A surface of loops rich in carboxylates, with only scattered hydrophobic side chains, poses a chemical problem: any polar group that a binder covers gives up water and needs a new partner. Such a site was presented by a pentapeptide repeat-containing protein from Cyanobacteriota.

Target sequence: MNAEELMRRYEAGERDFSIADLSQASLEGVNLSGAVLHGAMLDRANLRGANLSQAVLSGATLKGADLREADLREADLSDAVLDEARLTGANLEGAILDQADLTSANLEGADLTGADLSEAEMYAADLTGAELDYANLQQANLTKAELDKTNLKGANLEDANLKDAILDEAIVEGTILEGRL

The starting design was a helical minibinder of 69 residues: SKEVLKALRDLHTALKQAKYRSMYLIYIGKVSEKVIEELEELVEELEKLIKEVKEEVNKAREEVDKEEQ

All structures and binding effects described here were computed, and none was measured. Each trial made substitutions in the parent sequence, meaning the best binder so far. Because substitutions came in groups, their individual effects could only be inferred.

The first trial examined lysine in place of Arg9 and valine in place of Arg21. Predicted binding was greatly diminished. In helix 1 of the parent, Arg9 formed salt bridges with the target's Asp83 and Asp101, while Arg21 lay against its Ile19. Lysine keeps the charge but may span carboxylates less well than a broad guanidinium group. The variant could not be placed reliably, leaving its contacts unknown.

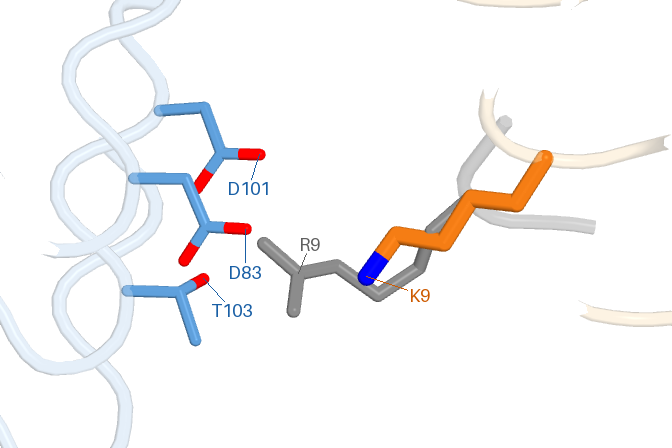
Lysine at binder position 9 near target Asp83, Asp101 and Thr103, with the old side chain gray, the new one orange and target residues blue. Only one of the repeated predictions is pictured each time, with dashes for its possible hydrogen bonds; some don't hold up in repeat predictions, and the text doesn't count them.

With tyrosine in place of Asp65 and leucine in place of Glu68, computed binding went down sharply. Asp65, in helix 2, had hydrogen-bonded to the target's Tyr123 and paired with its Lys144, which Glu68 grazed. No dependable pose emerged, perhaps because both negative charges near that lysine were gone.

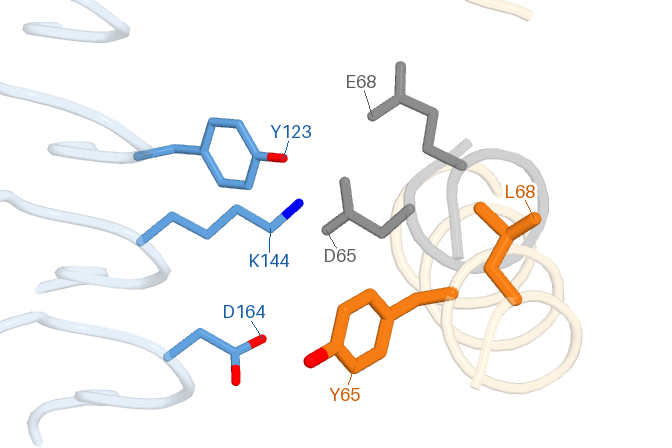
Tyr65 and Leu68, overlaid on the parent's pose, near target Tyr123, Lys144 and Asp164.

Aspartate in place of Lys16, with glutamate in place of Asp65, appeared in the model to impair binding severely. Lys16 had donated hydrogen bonds to the target backbone at Asp79 and Gln99. Aspartate cannot do so and would bring negative charge to an acidic surface, although the variant's position was too uncertain to confirm a clash.

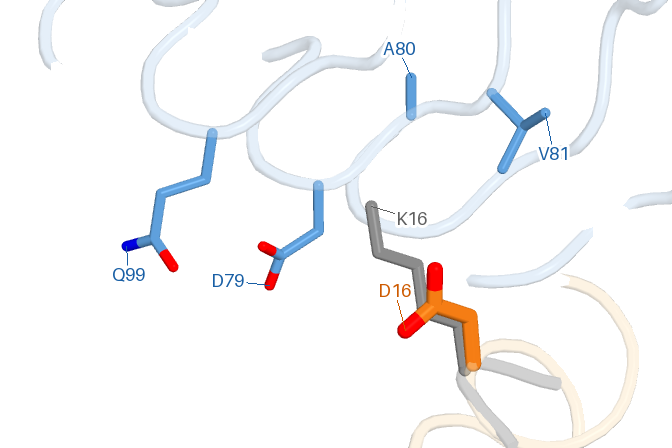
Aspartate at binder position 16, overlaid on the parent's pose, near target Asp79, Val81 and Gln99.

Arginine in place of Tyr27 and histidine in place of Asn58 were predicted to favor complex formation. Tyr27, in helix 1, had only brushed the target's Asp16, whereas arginine formed a salt bridge with it and a hydrogen bond to the neighboring Ser18. This probably outweighed the loss of Arg21's packing on target Ile19. His58, like the asparagine, made only glancing contact. The variant became the parent sequence.

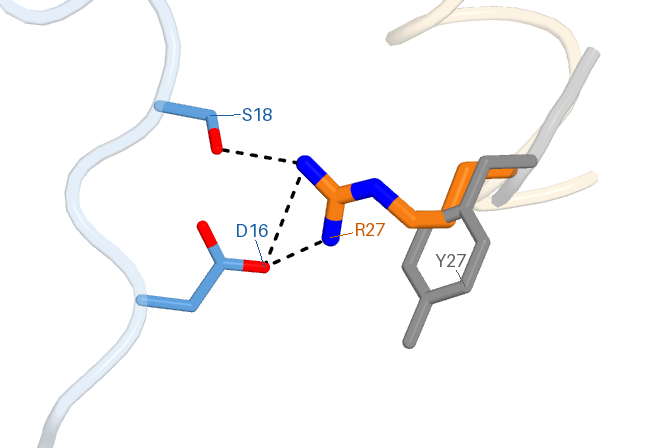
Arginine at binder position 27 beside target Asp16 and Ser18.

The next trial examined glutamate in place of both Arg9 and Lys16, with glutamine in place of Glu68. Modelled binding was greatly diminished, and no pose was trustworthy. Reversing both positive charges would be expected to repel the target's Asp79, Asp83 and Asp101.

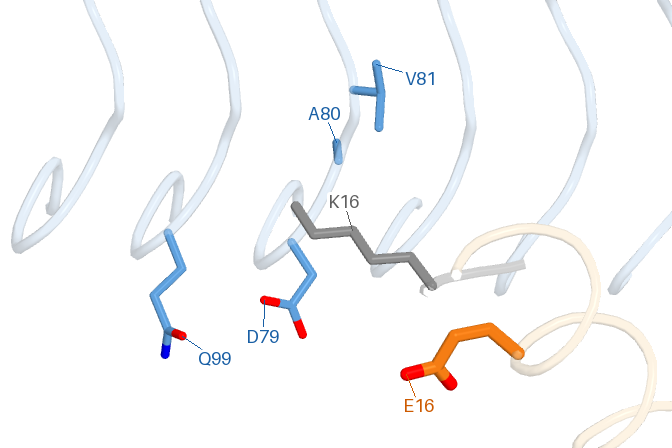
Glutamate at binder position 16, overlaid on the parent's pose, near target Asp79, Val81 and Gln99.

With glutamine in place of His12, alanine in place of Arg21 and glutamine in place of Arg61, predicted binding fell steeply. His12 had no steady partner and Arg21 only light contacts, while Arg61, in helix 2, paired with the target's Glu121 and rested on its Tyr123. Without a reliable pose, the cause remained unresolved.

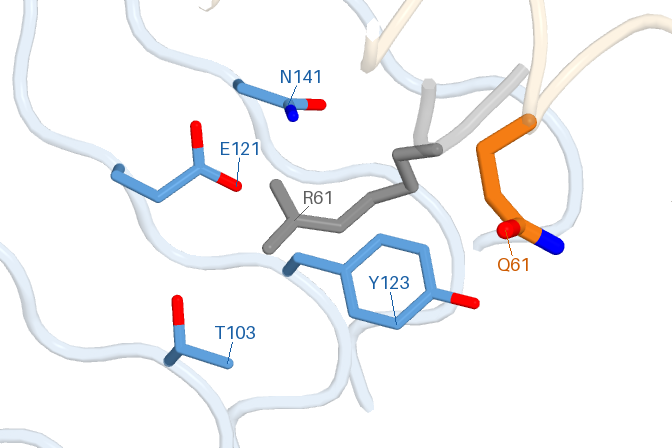
Glutamine at binder position 61, overlaid on the parent's pose, near target Glu121 and Tyr123.

Arginine in place of His58, tyrosine in place of Arg61 and asparagine in place of Asp65 appeared to impair computed binding severely. Neither neutral replacement could preserve helix 2's salt bridges to the target's Glu121 and Lys144. Their combined loss may explain why the model found no convincing arrangement.

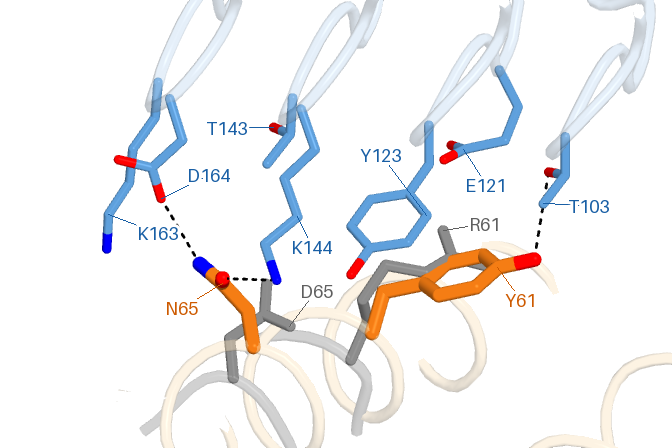
Binder Tyr61 and Asn65 near target Glu121, Tyr123 and Lys144.

Arginine in place of Tyr20 and tyrosine in place of Asp65 were predicted to disfavor complex formation strongly. Tyr20, in helix 1, had lain across the target's Gly39, Ser58 and Gly59 while hydrogen-bonding to its Asp79. Glycines leave backbone exposed for a flat ring to cover, which flexible arginine might do poorly. The variant's own placement was uncertain.

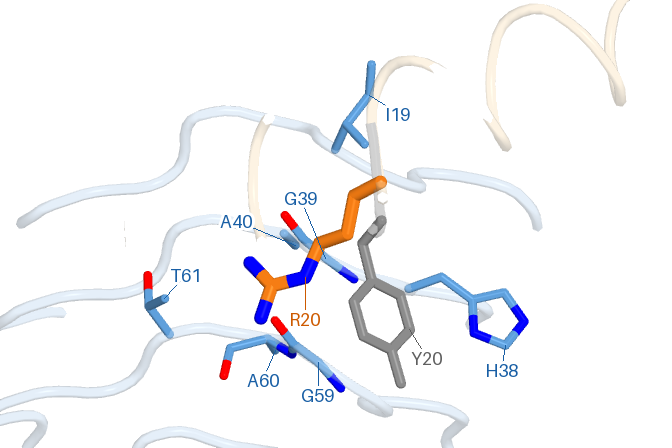
Arginine at binder position 20, overlaid on the parent's pose, near target Ile19, Gly39 and Gly59.

Arginine in place of Tyr20 was then examined with glutamate in place of Asp65 and glutamine in place of Glu68. Predicted binding was again greatly diminished, with no credible pose. Keeping an acid at position 65 did not rescue it, consistent with a need for the ring, though not proof of one.

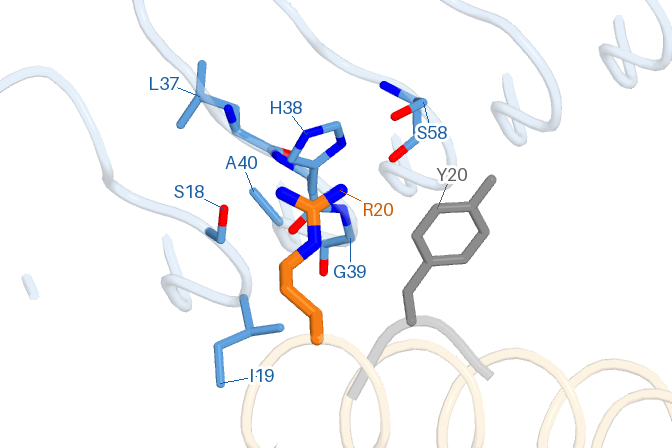
Arginine at binder position 20, overlaid on the parent's pose, near target His38, Gly39 and Ser58.

With glutamate in place of Asp10, tyrosine in place of His12 and glutamine in place of Arg61, computed binding went up. Gln61 gave up the salt bridge to the target's Glu121 but both hydrogen-bonded to and packed against its Tyr123. Tyr12 skimmed target Gln99 and Asp101, and Glu10 had no lasting partner. Elsewhere, the binder's Lys54 settled against target Glu121, and Arg21 regained target Ile19 and bonded to the backbone of Gly39. The benefit may have been spread across these adjustments. All three substitutions were carried forward, showing that Gln61's earlier poor result depended on its companions.

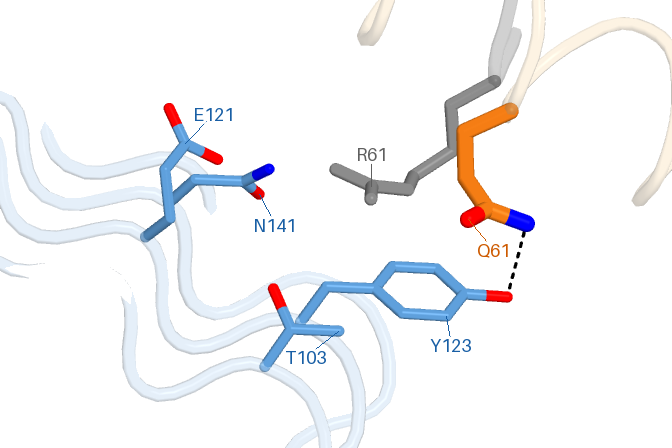
Glutamine at binder position 61 beside target Glu121, Tyr123 and Asn141.

Lysine in place of Arg21, arginine in place of Lys54 and glutamate in place of Asp65 appeared to impair modelled binding. Lys21 lost the backbone bond to the target's Gly39, and Arg54 paired with its Glu119 instead of Glu121. The longer Glu65 traded the salt bridge with target Lys144 for one with Lys163, but approached the like-charged Asp164. Conserving charge had not conserved the partners.

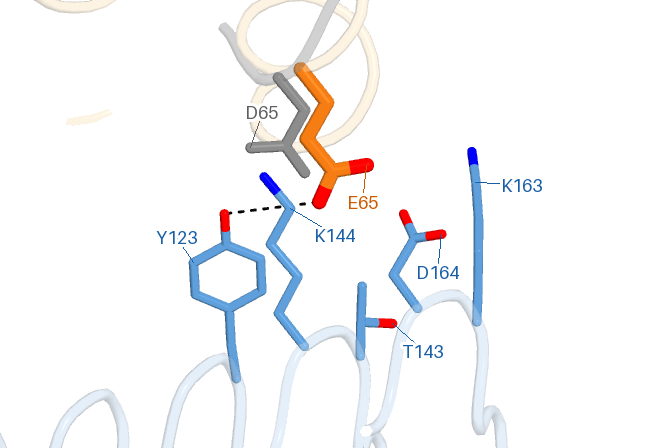
Glutamate at binder position 65 among target Tyr123, Lys144, Lys163 and Asp164.

Lysine in place of Arg27 and glycine in place of His58 were predicted to disfavor complex formation strongly. Lys27 held neither the target's Asp16 nor its Ser18, suggesting that charge alone was insufficient. Glycine, which also tends to destabilize helices, removed the hydrogen bond and packing that His58 had by then acquired with target Glu121. Arg21's backbone bond disappeared too.

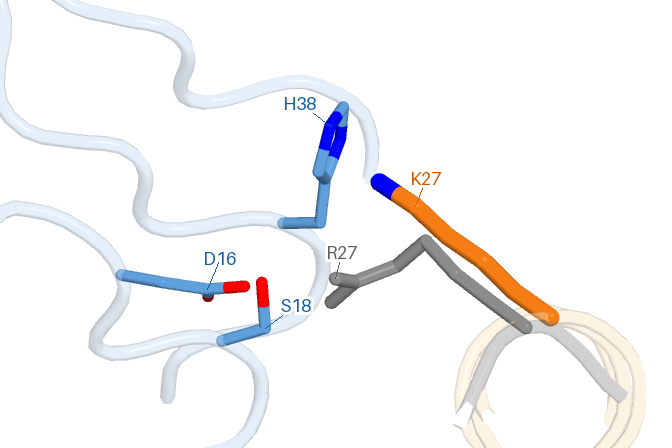
Lysine at binder position 27 near target Asp16, Ser18 and His38.

Glutamine in place of Arg27 was examined alongside histidine in place of Asp65. Computed binding was greatly diminished. Gln27 found no stable partner, again pointing to arginine's reach and hydrogen-bonding capacity. His65 bonded to the target's Asp164 but lacked the bond to Tyr123 and the salt bridge to Lys144, and the binder's Lys54 and His58 loosened their hold on target Glu121.

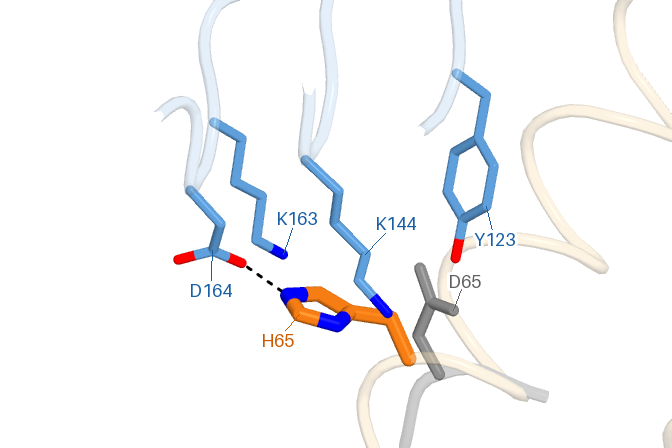
Histidine at binder position 65 among target Tyr123, Lys144 and Asp164.

With isoleucine in place of Lys16 and lysine in place of Glu33, predicted binding went up. Isoleucine surrendered the backbone hydrogen bonds but packed against the target's Gly59, Asp79 and Val81. Covering this small patch may have been worth more than bonds that required stripping water from a lysine. Position 33 made no steady contact before or after, though its charge reversal might have suited the acidic target. This became the parent sequence.

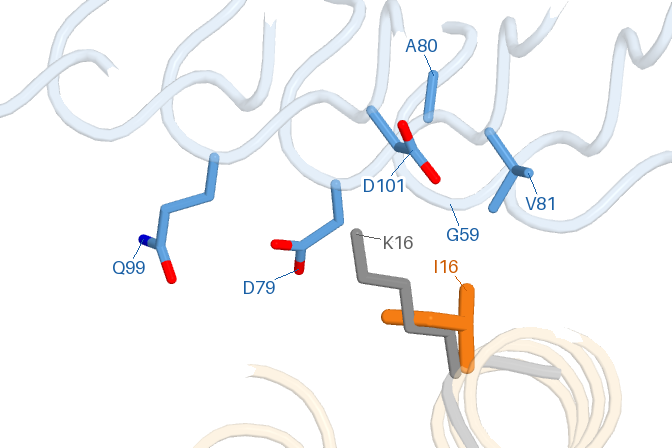
Isoleucine at binder position 16 beside target Gly59, Asp79 and Val81.

Asparagine in place of both Gln17 and Tyr24 appeared to impair computed binding. These shorter helix 1 side chains probably covered too little surface: Asn17 scarcely reached the target's Thr61, on which glutamine had rested, and Asn24 kept its Ile19 but lost Ser18. Arg27's hydrogen bond to that serine also vanished.

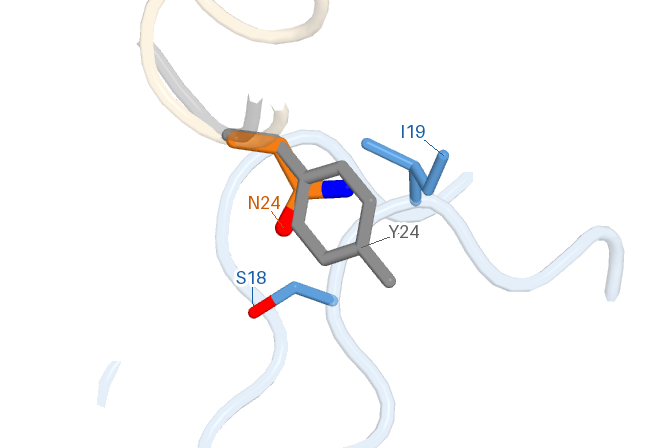
Asparagine at binder position 24 near target Ser18 and Ile19.

Glutamine in place of Ile16 and serine in place of Tyr20 were predicted to disfavor complex formation strongly. Close packing around the target's Gly39, Gly59 and Val81 gave way to faint contacts, and the hydrogen bond to its Asp79 was lost. These polar replacements apparently could not fill the center of the interface.

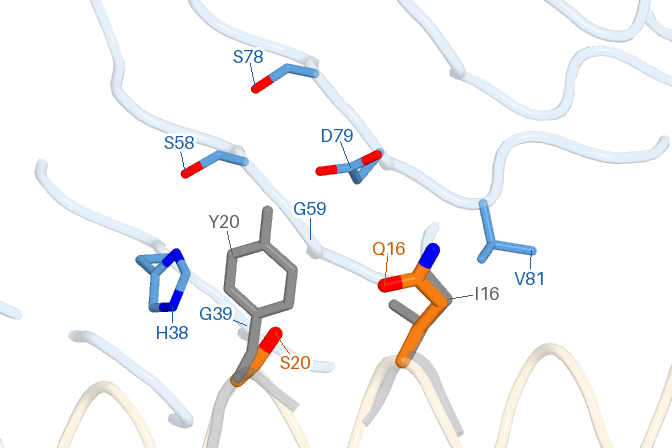
Binder Gln16 and Ser20 near target Gly39, Gly59, Asp79 and Val81.

Phenylalanine in place of Tyr12 was examined with arginine in place of Lys54. Modelled binding was essentially unaffected, and the parent was retained. Either ring only skimmed the target near Asp101, and either base now only brushed its Gln99 and Glu119, so little was apparently at stake.

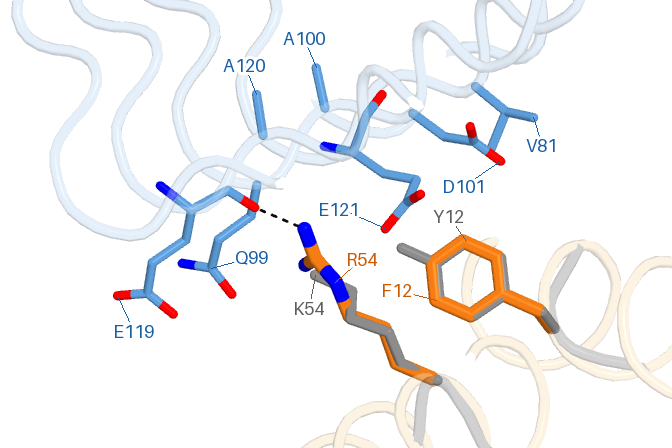
Binder Phe12 and Arg54 near target Val81, Gln99, Asp101 and Glu119.

With arginine in place of Gln17 and isoleucine in place of Arg21, predicted binding stayed about level. Ile21 lost the backbone bond to the target's Gly39 and most contact with its Ile19, but Arg17 took over that bond and packed on target Met41 and Thr61. The changes plausibly cancelled, and the parent was kept.

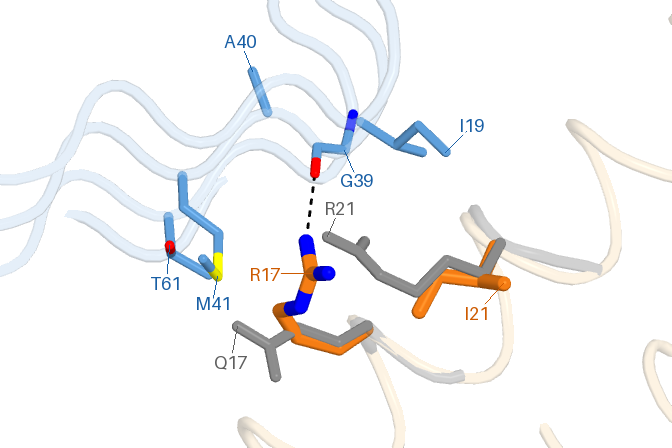
Binder Arg17 and Ile21 near target Ile19, Gly39, Met41 and Thr61.

The best design thus carried Glu10, Tyr12, Ile16, Arg27, Lys33, His58 and Gln61. Its predicted binding far surpassed that of the starting design, and its interface was modelled with confidence.

Final sequence: SKEVLKALRELYTALIQAKYRSMYLIRIGKVSKKVIEELEELVEELEKLIKEVKEEVHKAQEEVDKEEQ

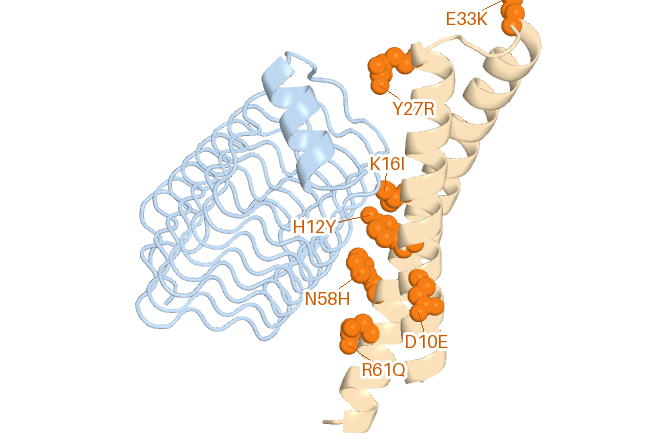
The final complex, with the target pale blue, the binder pale orange and side chains that differ from the start as orange spheres.

The predictions favored a packed center on helix 1: hydrophobic Ile16 against the target's Val81, aromatic Tyr20 over its Gly39 and Gly59, and Tyr24 on its Ser18 and Ile19. Around this center they favored long basic side chains, with Arg9 facing target Asp83 and Asp101, Arg27 facing target Asp16, and a long hydrogen-bond donor such as Arg21 reaching the backbone of target Gly39. The binder's Thr13 and Lys19, never varied, engaged target Lys63 and Asp79, respectively. Helix 2 was best served by polar side chains: His58 for target Glu121, Gln61 for target Tyr123 and the short acid Asp65 for target Tyr123 and Lys144. Although no substitution was tested alone, the predictions argued against acids at binder positions 9 and 16, lysine for arginine at 9 or 27, removing the ring at 20 or 24, and replacing Asp65, even with glutamate.